# Fitting a Nanobody to a Strand-and-Loop Surface on a RodZ-like Domain

## The chemical problem

A flat protein surface built from strands and loops is hard to grip. It offers greasy side chains for a binder to cover, but polar and charged groups lie between them, and the exposed edges of the backbone want hydrogen-bonding partners. A binder must therefore bury nonpolar surface without stranding charges, and must place its polar groups where they are answered.

The target here is a cytoskeleton protein RodZ-like C-terminal domain-containing protein from Bacteria. RodZ itself is known for helping rod-shaped bacteria keep their shape. The binder is a nanobody, a single antibody domain that makes contact mainly through three loops, CDR1, CDR2 and CDR3. Every ranking below comes from predicted interfaces, not from measured affinities, and the structures are modelled as well.

Target sequence: MATPSPSEAVKRPQIPAKYVLTVSAQEDSWIKVSIDQGTPSEHTLKAGGQIRLEGQNGFNLLIGNAGGIRLNLDGKPVQVPGKRGEVVNLHLP

Starting nanobody sequence: QVQLVESGGGSVQAGGSLRLSCAASGKTSSIKVVGWFRQAPGKEREGVAALFIDFDFPYYADSVKGRFTVSLDNAKNTVYLQMNSLKPEDTALYYCAAVDELERLTGSESNFDYWGQGTQVTVSA

Predicted structure:
Amino acid sequence: MATPSPSEAVKRPQIPAKYVLTVSAQEDSWIKVSIDQGTPSEHTLKAGGQIRLEGQNGFNLLIGNAGGIRLNLDGKPVQVPGKRGEVVNLHLP
Amino acid sequence: QVQLVESGGGSVQAGGSLRLSCAASGKTSSIKVVGWFRQAPGKEREGVAALFIDFDFPYYADSVKGRFTVSLDNAKNTVYLQMNSLKPEDTALYYCAAVDELERLTGSESNFDYWGQGTQVTVSA
């Protein structure tokens, strides 16, 4: 029972992202994000902060201050449901 | 479809504890959020706690933080609300609610698709 070579998995050139998600904070907030059904990661954002996320299939987001977060998917604004201070779960695209 | 059945309500003296259960049946693997809501007489229904399943992340209203705990038993498809240090102002009809496969939405009661019938909690002074 042989496993595939790890060098192929490790060295694979970065495949261009199908989706680019920009998360911008208007107020202090946090997000948890699962990219392509992967392990969630946490991000704390201060007002004015921004992060860029890249994925092939999509994003599952948990947003800690829904009213304080702006989302942009591939250059187009995405409406974030919920009010200031609410926690929301959102799947994109 | 998903069906939700609450249980565990009752009467207790202030300072006491109760555990509510929300048993889910049907297409339960698609449930993304389970929320607990309550409505006291003459008041609007309000969110109390929620569990965001994919993130194993609990949320609590400020009025219950540190006193209430939400948890999941996957084997029984049941979400619990452990209510400790109960106060008379916690007296209400408690509902569980769920959201399944959402494109872009959760967090407020207007977004919950499935509701139980409610279980009464009465806390006497």

Residues are numbered sequentially along each chain, not by an antibody scheme.

In the starting model, CDR2 supplies most of the nonpolar contact. Binder F52 lies against the target's L62, V87 and N89. F55 covers the target's K32, P40, N60, L61 and L62, and F57 covers the target's W30, K32 and L62. Y59 rests on the target's V87, while D54 hydrogen-bonds to the target's N60. In CDR3, the backbone of E103 pairs with the backbone of the target's H91. The R104 side chain hydrogen-bonds to the backbone of the target's Q79 and lies against the target's L90.

Each trial changes the parent sequence, meaning the best design so far.

## Trial 1: L105F

L105 lies in CDR3 and makes only slight contact with the target's N89. The mutation replaces a branched aliphatic side chain with an aromatic ring.

Predicted binding change for L105F: increase. F105 still touches the target lightly, but now reaches V87 and V88 as well as N89. Nearby, F55 gains contact with the target's V33 and R104 with the target's P81. The larger nonpolar ring probably helps by covering more surface. F105 is carried forward.

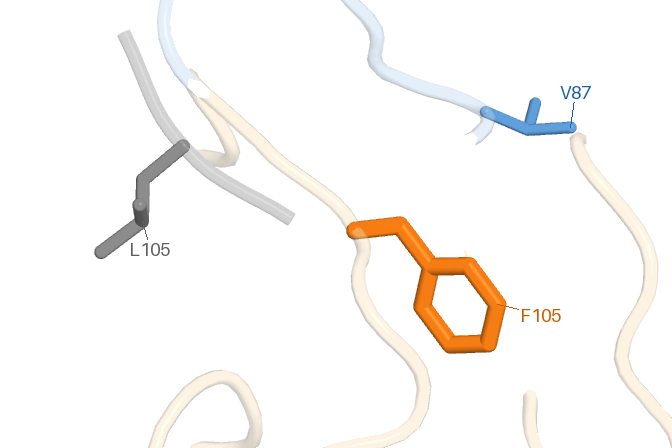
Close-up of L105F near the target's V87, with the old side chain in gray, the new one in orange, the target's residues in blue, and the old binder laid onto the new pose. The close-ups each come from a single predicted structure, whose polar contacts are dashed; a bond that most other predictions lack is treated as absent in the text.

## Trial 2: F57W

F57, in CDR2, rests on the target's W30, K32 and L62. The mutation keeps an aromatic side chain but enlarges it from one ring to two.

The predicted affinity conferred by F57W trails that of the parent sequence by a wide margin, and F57 stays. The model does not settle on a reliable placement for W57, so there are no contacts to explain the loss. Tryptophan's extra bulk may simply be too much for this spot.

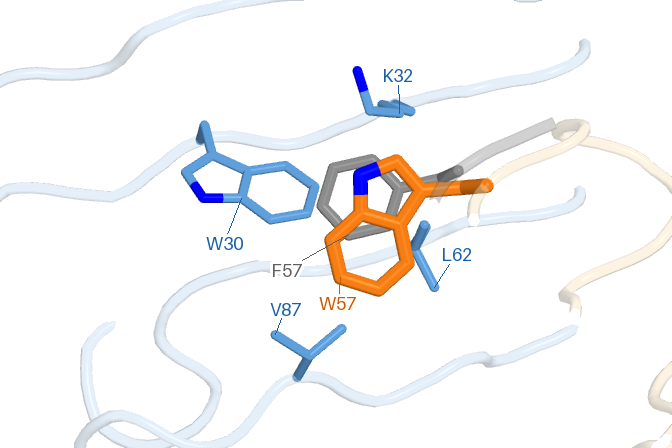
Close-up of F57W with the target's W30, K32, L62 and V87.

## Trial 3: F105P

The mutation returns to position 105, where F105 lightly touches the target's V87, V88 and N89. Proline is smaller and has no aromatic ring.

Our model estimates that F105P diminishes binding, so F105 is kept. The variant's pose is uncertain, and no contact can be assigned to P105 with confidence. The loss of aromatic surface is a reasonable suspect.

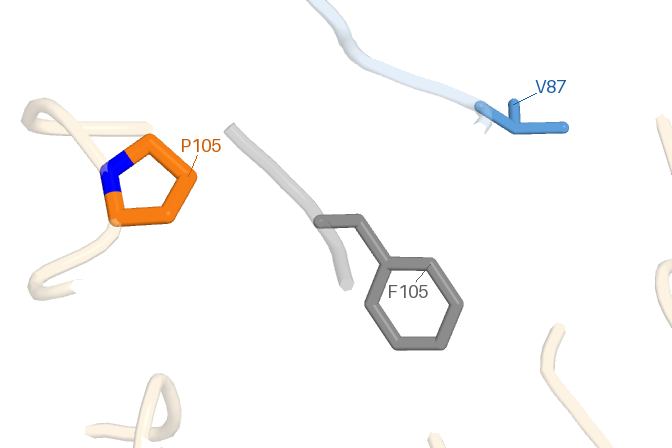
Close-up of F105P near the target's V87, with the variant laid onto the earlier design's pose.

## Trial 4: K32E/D54L

Two mutations arrive together. Binder K32, in CDR1, has no lasting contact with the target, and K32E reverses its charge. D54, in CDR2, hydrogen-bonds to the target's N60, and D54L exchanges that acid for a nonpolar side chain.

Against the parent sequence, K32E/D54L is predicted to leave a better binder. E32 now hydrogen-bonds to the target's H91, and L54 gives up the bond to N60 to sit against the target's P40. F57 also gains contact with the target's V87, and F105 with the target's N89. Both exchanges plausibly suit their new neighbors, polar with polar and nonpolar with nonpolar, but the pair was tried together and the gain cannot be divided. Both mutations are carried forward.

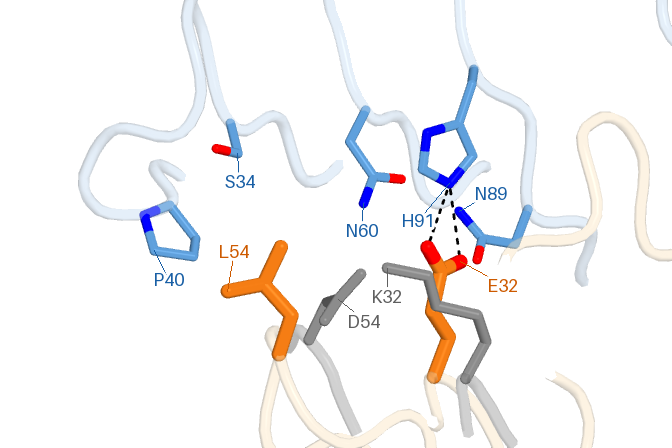
Close-up of K32E and D54L with the target's S34, P40, N60, N89 and H91.

## Trial 5: E32K/F105W

E32K restores the original lysine, replacing a glutamate that hydrogen-bonds to the target's H91. F105W enlarges an aromatic residue that now lies against the target's N89 and pairs with it backbone to backbone.

Predicted binding change for E32K/F105W: a large decrease. The parent sequence stands. K32 again finds no stable partner on the target, while W105 only grazes the target's V87, V88 and N89. L54 gains contact with the target's N60, but F57 loses the target's V87. Losing the polar contact to H91 may contribute, though this trial cannot separate the two mutations.

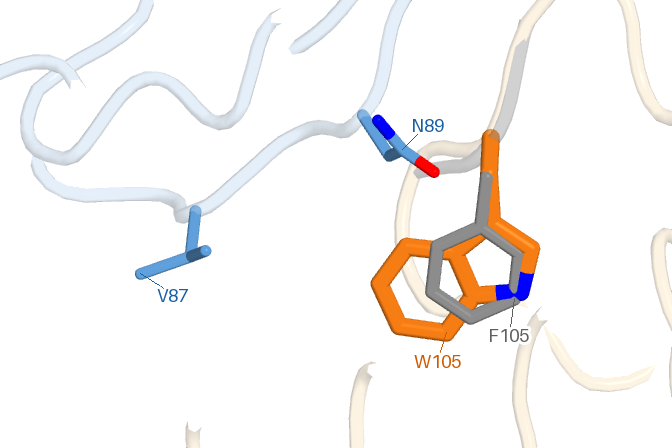
Close-up of F105W with the target's V87 and N89.

## Trial 6: F55A

F55 sits in the middle of the CDR2 contact, covering the target's K32, V33, P40, N60 and L62. Alanine keeps the position nonpolar but removes the whole ring.

The affinity conferred by F55A is predicted to fall far below that of the parent sequence, and F55 remains. The model finds no dependable position for A55 on the target. The likely reason is size: a single methyl group cannot cover what the phenylalanine ring covered.

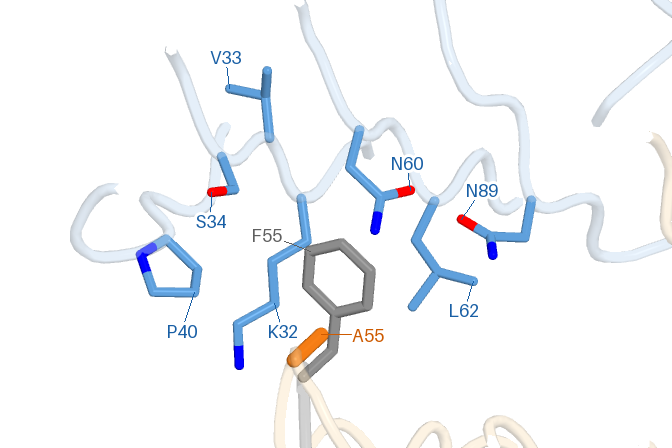
Close-up of F55A with the target's K32, V33, S34, P40, N60, L62 and N89.

## Trial 7: F105T

F105 lies against the target's N89 and shares a backbone-to-backbone hydrogen bond with it. Threonine is smaller, and its side chain carries a hydroxyl group in place of the ring.

Our model estimates that F105T strongly diminishes binding. The mutation is set aside. The placement of T105 is too uncertain to read contacts from, but a small polar side chain offers much less nonpolar surface than phenylalanine, which probably matters here.

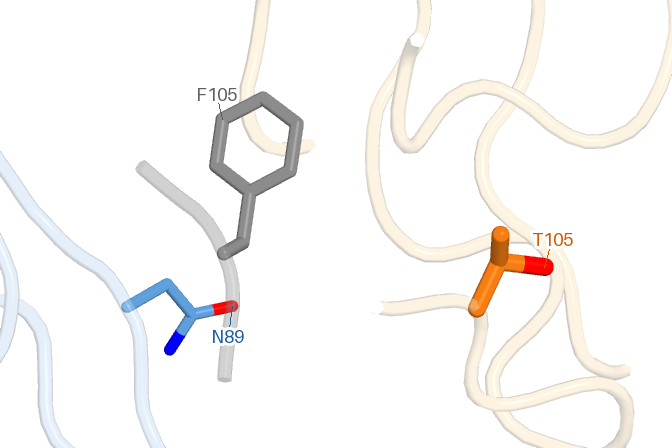
Close-up of F105T near the target's N89, with the variant laid onto the earlier design's pose.

## Trial 8: E101R

E101, in CDR3, has no lasting contact with the target. The mutation replaces its negative charge with a longer, positively charged side chain.

Against the parent sequence, E101R is expected to make a better binder. R101 lies against the target's H91 and hydrogen-bonds to it, and the R104 side chain gains a hydrogen bond to the backbone of the same histidine. Arginine's greater length probably lets position 101 take part in the interface. R101 is carried forward.

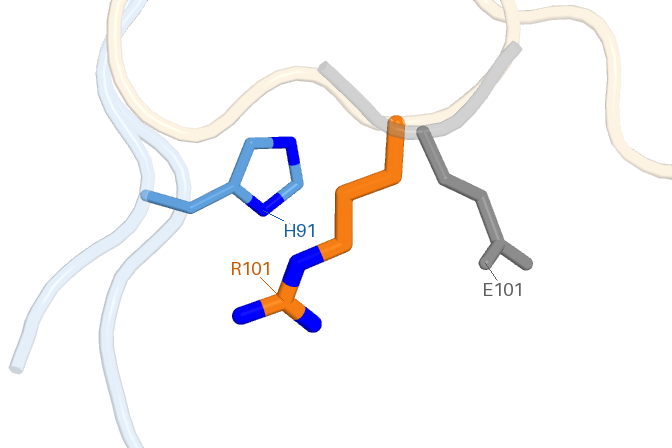
Close-up of E101R with the target's H91.

## Trial 9: E103G

E103 contributes through its backbone, which pairs with the backbone of the target's H91. Glycine keeps a backbone but has no side chain.

Predicted binding change for E103G: a large decrease, so E103 stays. G103 makes only passing contact with the target's N89. The contacts of R101 and R104 with the target's H91 disappear too, and F55's added contact with the target's L61 does not make up for them. Removing the side chain seems to disturb this stretch of CDR3 beyond the mutated position.

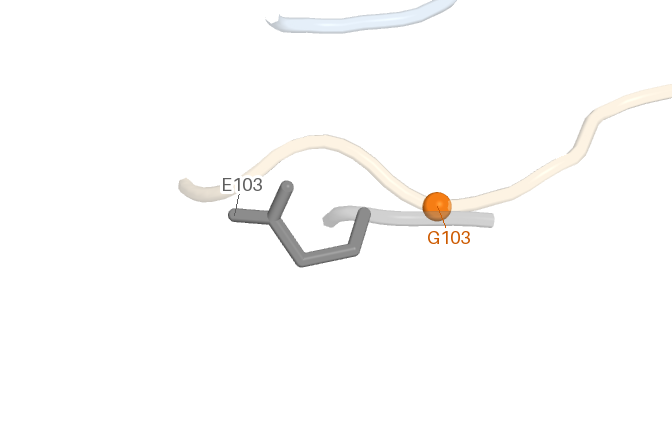
Close-up of E103G, with the old binder laid onto the new pose and no target residue near enough to be drawn.

## Trial 10: D56N

D56 lies in CDR2 between F55 and F57 but has no stable contact of its own with the target. Asparagine is close to aspartate in size and lacks its negative charge.

The predicted affinity conferred by D56N exceeds that of the parent sequence. N56 does not hold the target either; the changes are around it. F55 gains the target's L61 and R104 the target's V88, while F52 loses the target's V87 and F57 the target's K32. The backbone of E103 now pairs with the target's N89 instead of H91. Removing a charge may ease the packing of the neighboring phenylalanines, but the contacts do not prove it. N56 is carried forward.

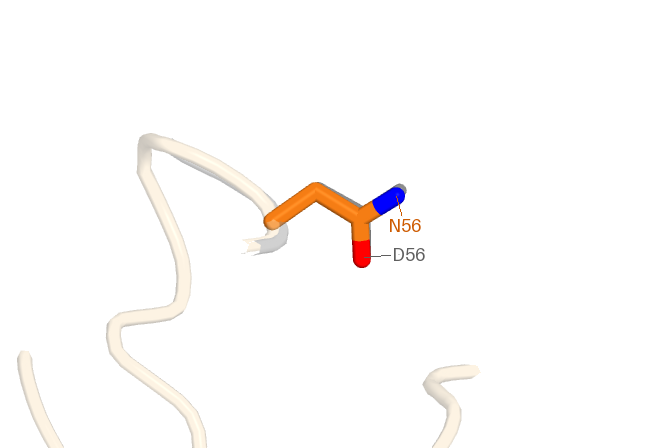
Close-up of D56N, with no target residue near enough to be drawn.

## Trial 11: R104G/F105W

In the current parent sequence, R104 forms a salt bridge with the target's E86 and lies against the target's V88. F105 no longer has a lasting contact. R104G removes the charged side chain, and F105W enlarges the aromatic one.

Our model estimates that R104G/F105W diminishes binding, and neither mutation is kept. W105 reaches the target's E86, and G104 pairs with the target's N89 through its backbone. F57 regains the target's K32, and L102 gains contacts with the target's N89 and H91. F55 loses the target's L61, however, and E103 its backbone bond to N89. The lost salt bridge is a plausible cause, but the pair leaves the blame undivided.

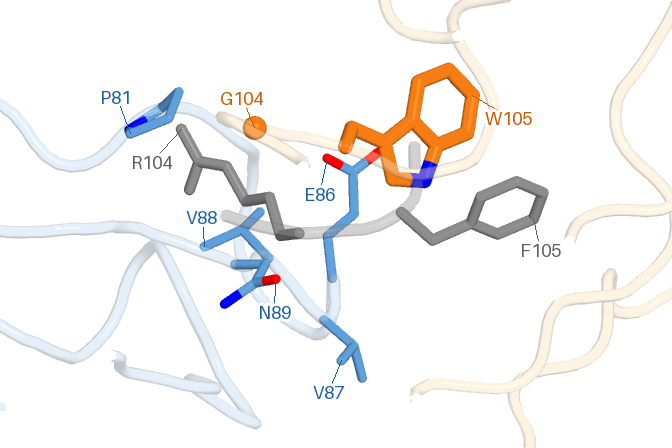
Close-up of R104G and F105W with the target's P81, E86, V87, V88 and N89, and the old binder laid onto the new pose.

## Trial 12: F105W

Here the tryptophan mutation is tried alone, at a position where F105 has no lasting contact with the target.

Against the parent sequence, F105W is predicted to leave the binder essentially unchanged, and F105 is retained. W105 makes no stable contact either. One aromatic side chain appears able to stand in for the other here, which points to R104G as the main cost in the previous pair.

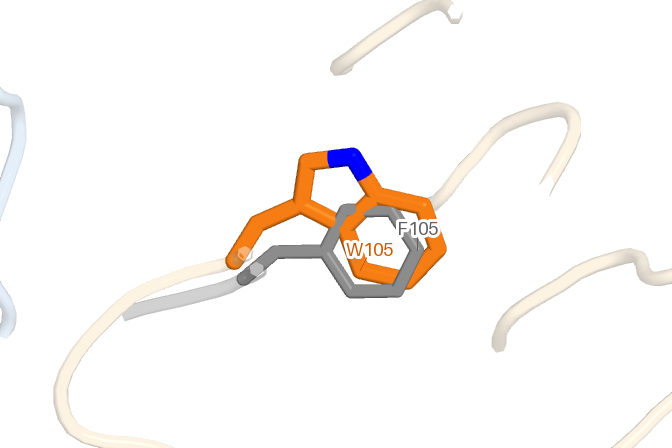
Close-up of F105W, with no target residue near enough to be drawn.

## Trial 13: R104G/S110G

R104G again removes the salt bridge to the target's E86 and the contact with the target's V88. S110G, farther along CDR3, trims a small polar side chain that does not hold the target.

Predicted binding change for R104G/S110G: decrease. The parent sequence is unchanged. G104 pairs with the target's N89 through its backbone, and G110 makes no contact. F52, F57 and L102 gain the target's V87, K32 and N89 respectively, while F55 loses L61 and E103 its bond to N89. Loss of arginine's charge is the likelier cause, though the pair alone does not show it.

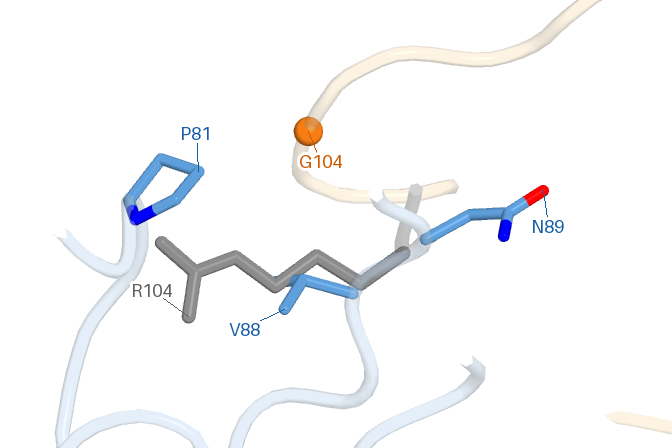
Close-up of R104G with the target's P81, V88 and N89, and the old binder laid onto the new pose.

## Trial 14: E32D/R101E

E32 hydrogen-bonds to the target's H91, and R101 lies against the same histidine. E32D shortens the acid while keeping its charge; R101E restores the original glutamate.

The affinity conferred by E32D/R101E is predicted to trail that of the parent sequence by a wide margin, and both mutations are dropped. D32 keeps the hydrogen bond to H91, but E101 has no lasting contact. Losing arginine's reach probably matters, although a share from E32D cannot be excluded.

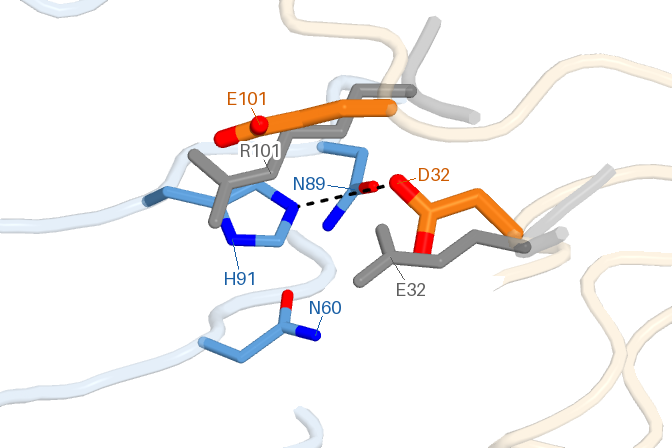
Close-up of E32D and R101E with the target's N60, N89 and H91.

## Trial 15: R104G

This trial isolates the glycine mutation. R104 still bridges to the target's E86 and lies against the target's V88.

Our model estimates that R104G by itself diminishes binding, so R104 stays. G104 gains a backbone pairing with the target's N89, F52 and Y59 gain the target's V87, and F57 gains the target's K32. F55 loses L61, and E103 loses its bond to N89. The gains do not appear to repay the loss of a charged side chain opposite E86.

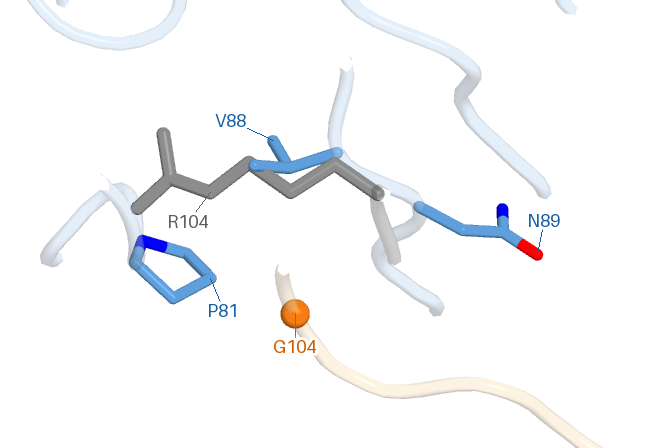
Close-up of R104G with the target's P81, V88 and N89, and the old binder laid onto the new pose.

## Trial 16: L54E

L54 rests against the target's P40. The mutation puts an acid back at this position, one carbon longer than the original aspartate.

Against the parent sequence, L54E is predicted to leave a much poorer binder, and L54 is kept. E54 does hydrogen-bond to the target's S34 and N60, but the contact with P40 is gone. In CDR3, R104 trades the target's V88 for P81, and the backbone bond to N89 passes from E103 to F105. A charge probably suits this partly nonpolar spot poorly, even with polar partners in reach.

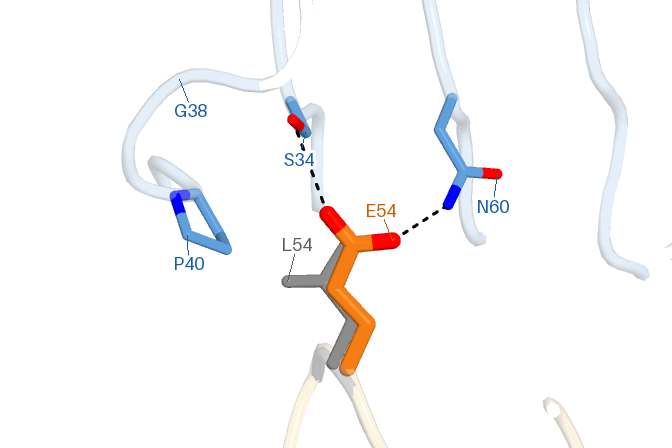
Close-up of L54E with the target's S34, G38, P40 and N60.

## Trial 17: S110G

S110 has no stable contact with the target, and here its mutation to glycine stands alone.

Predicted binding change for S110G: essentially none. The parent sequence is retained. G110 makes no contact either, which fits a position that lies outside the working interface.

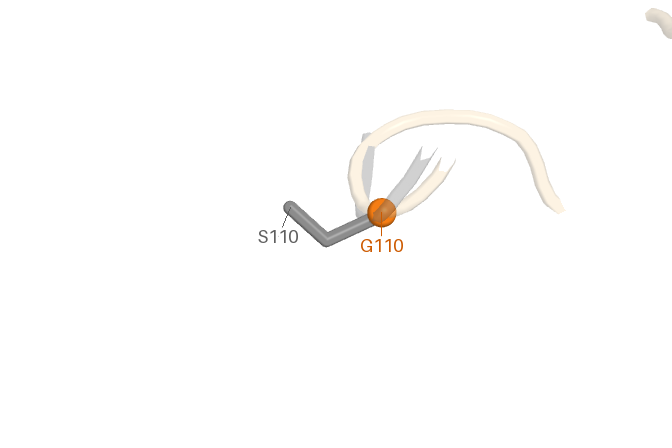
Close-up of S110G, with no target residue near enough to be drawn.

## Trial 18: V33I/R104G

Binder V33, in CDR1, has no lasting contact with the target, and V33I makes it slightly larger. R104G once more removes the salt bridge to the target's E86 and the contact with the target's V88.

The predicted affinity conferred by V33I/R104G falls far short of the parent sequence, and neither mutation is kept. I33 only brushes the target's N89. G104 forms its backbone pairing with N89, while F55 loses the target's L61 and E103 its bond to N89. The drop is larger than for R104G alone, so the added bulk of I33 may carry a cost of its own.

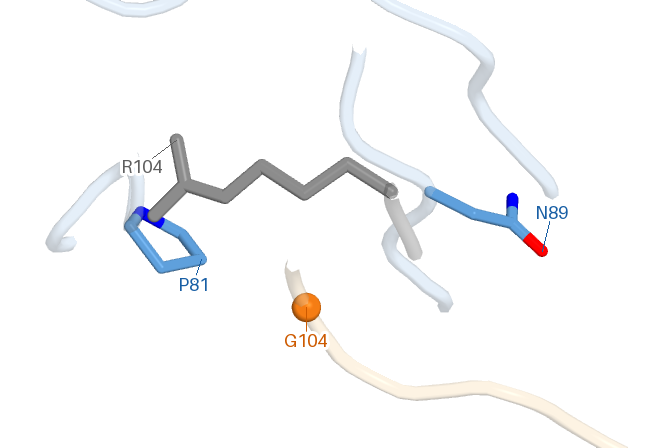
Close-up of R104G with the target's P81 and N89, and the old binder laid onto the new pose.

## Trial 19: G107L

G107, in CDR3, does not touch the target in any lasting way. Leucine adds a sizeable nonpolar side chain where there was none.

Our model estimates that G107L strongly diminishes binding, and G107 remains. L107 makes no stable contact itself. Elsewhere, F55 loses the target's L61, E103 its backbone bond to N89, and R104 trades the target's V88 for P81. The new bulk may disturb the loop, an indirect effect the contacts suggest but do not establish.

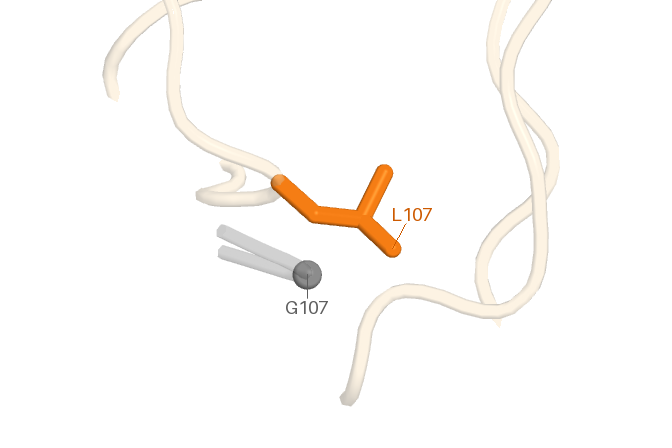
Close-up of G107L, with no target residue near enough to be drawn.

## The resulting design

The best design is the parent sequence left standing after trial 10. It carries K32E, D54L, D56N, E101R and L105F, and is predicted to bind far better than the starting nanobody.

Final nanobody sequence: QVQLVESGGGSVQAGGSLRLSCAASGKTSSIEVVGWFRQAPGKEREGVAALFILFNFPYYADSVKGRFTVSLDNAKNTVYLQMNSLKPEDTALYYCAAVDRLERFTGSESNFDYWGQGTQVTVSA

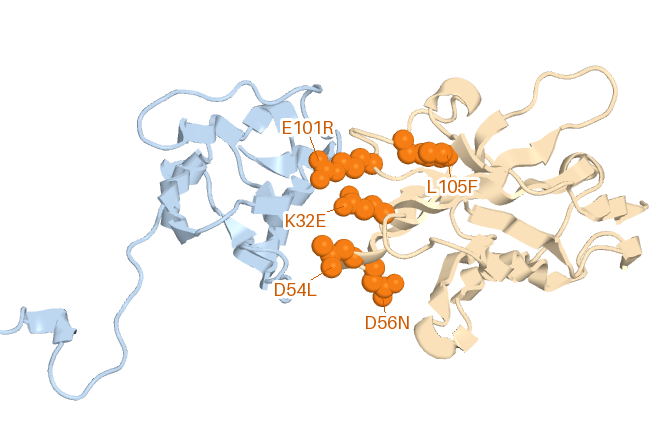
The whole final complex, with the target in pale blue, the binder in pale orange, and the side chains that differ from the start shown as orange spheres.

## What this target wants from a binder

The predictions favor a nonpolar CDR2 core. F55 should stay a large aromatic residue, since alanine is far worse, and F57 should stay phenylalanine, since tryptophan is far worse. F52 also lies in this core, against the target's L62 and N89, but was never varied. Position 54 favors leucine beside the target's P40; glutamate is far worse there despite its hydrogen bonds. Asparagine is preferred to aspartate at position 56, for reasons the contacts leave open.

Around that core, the predictions favor well-placed charge. R104 faces the target's E86, and its loss to glycine is unfavorable alone and in every combination tried. R101 lies against the target's H91 and improves on glutamate. E32 hydrogen-bonds to the same histidine, but its value is less certain because it was always changed alongside another residue. E103 should not become glycine, as its backbone pairs with the target's N89.

Position 105 favors an aromatic side chain: phenylalanine improves on leucine, tryptophan alone is equivalent in the later parent sequence, and proline and threonine are worse. What to avoid is bulk at G107, a charge at position 54, and the loss of the ring at F55 or of the arginine at R104. S110 tolerates glycine, so it is a poor place to look for gains.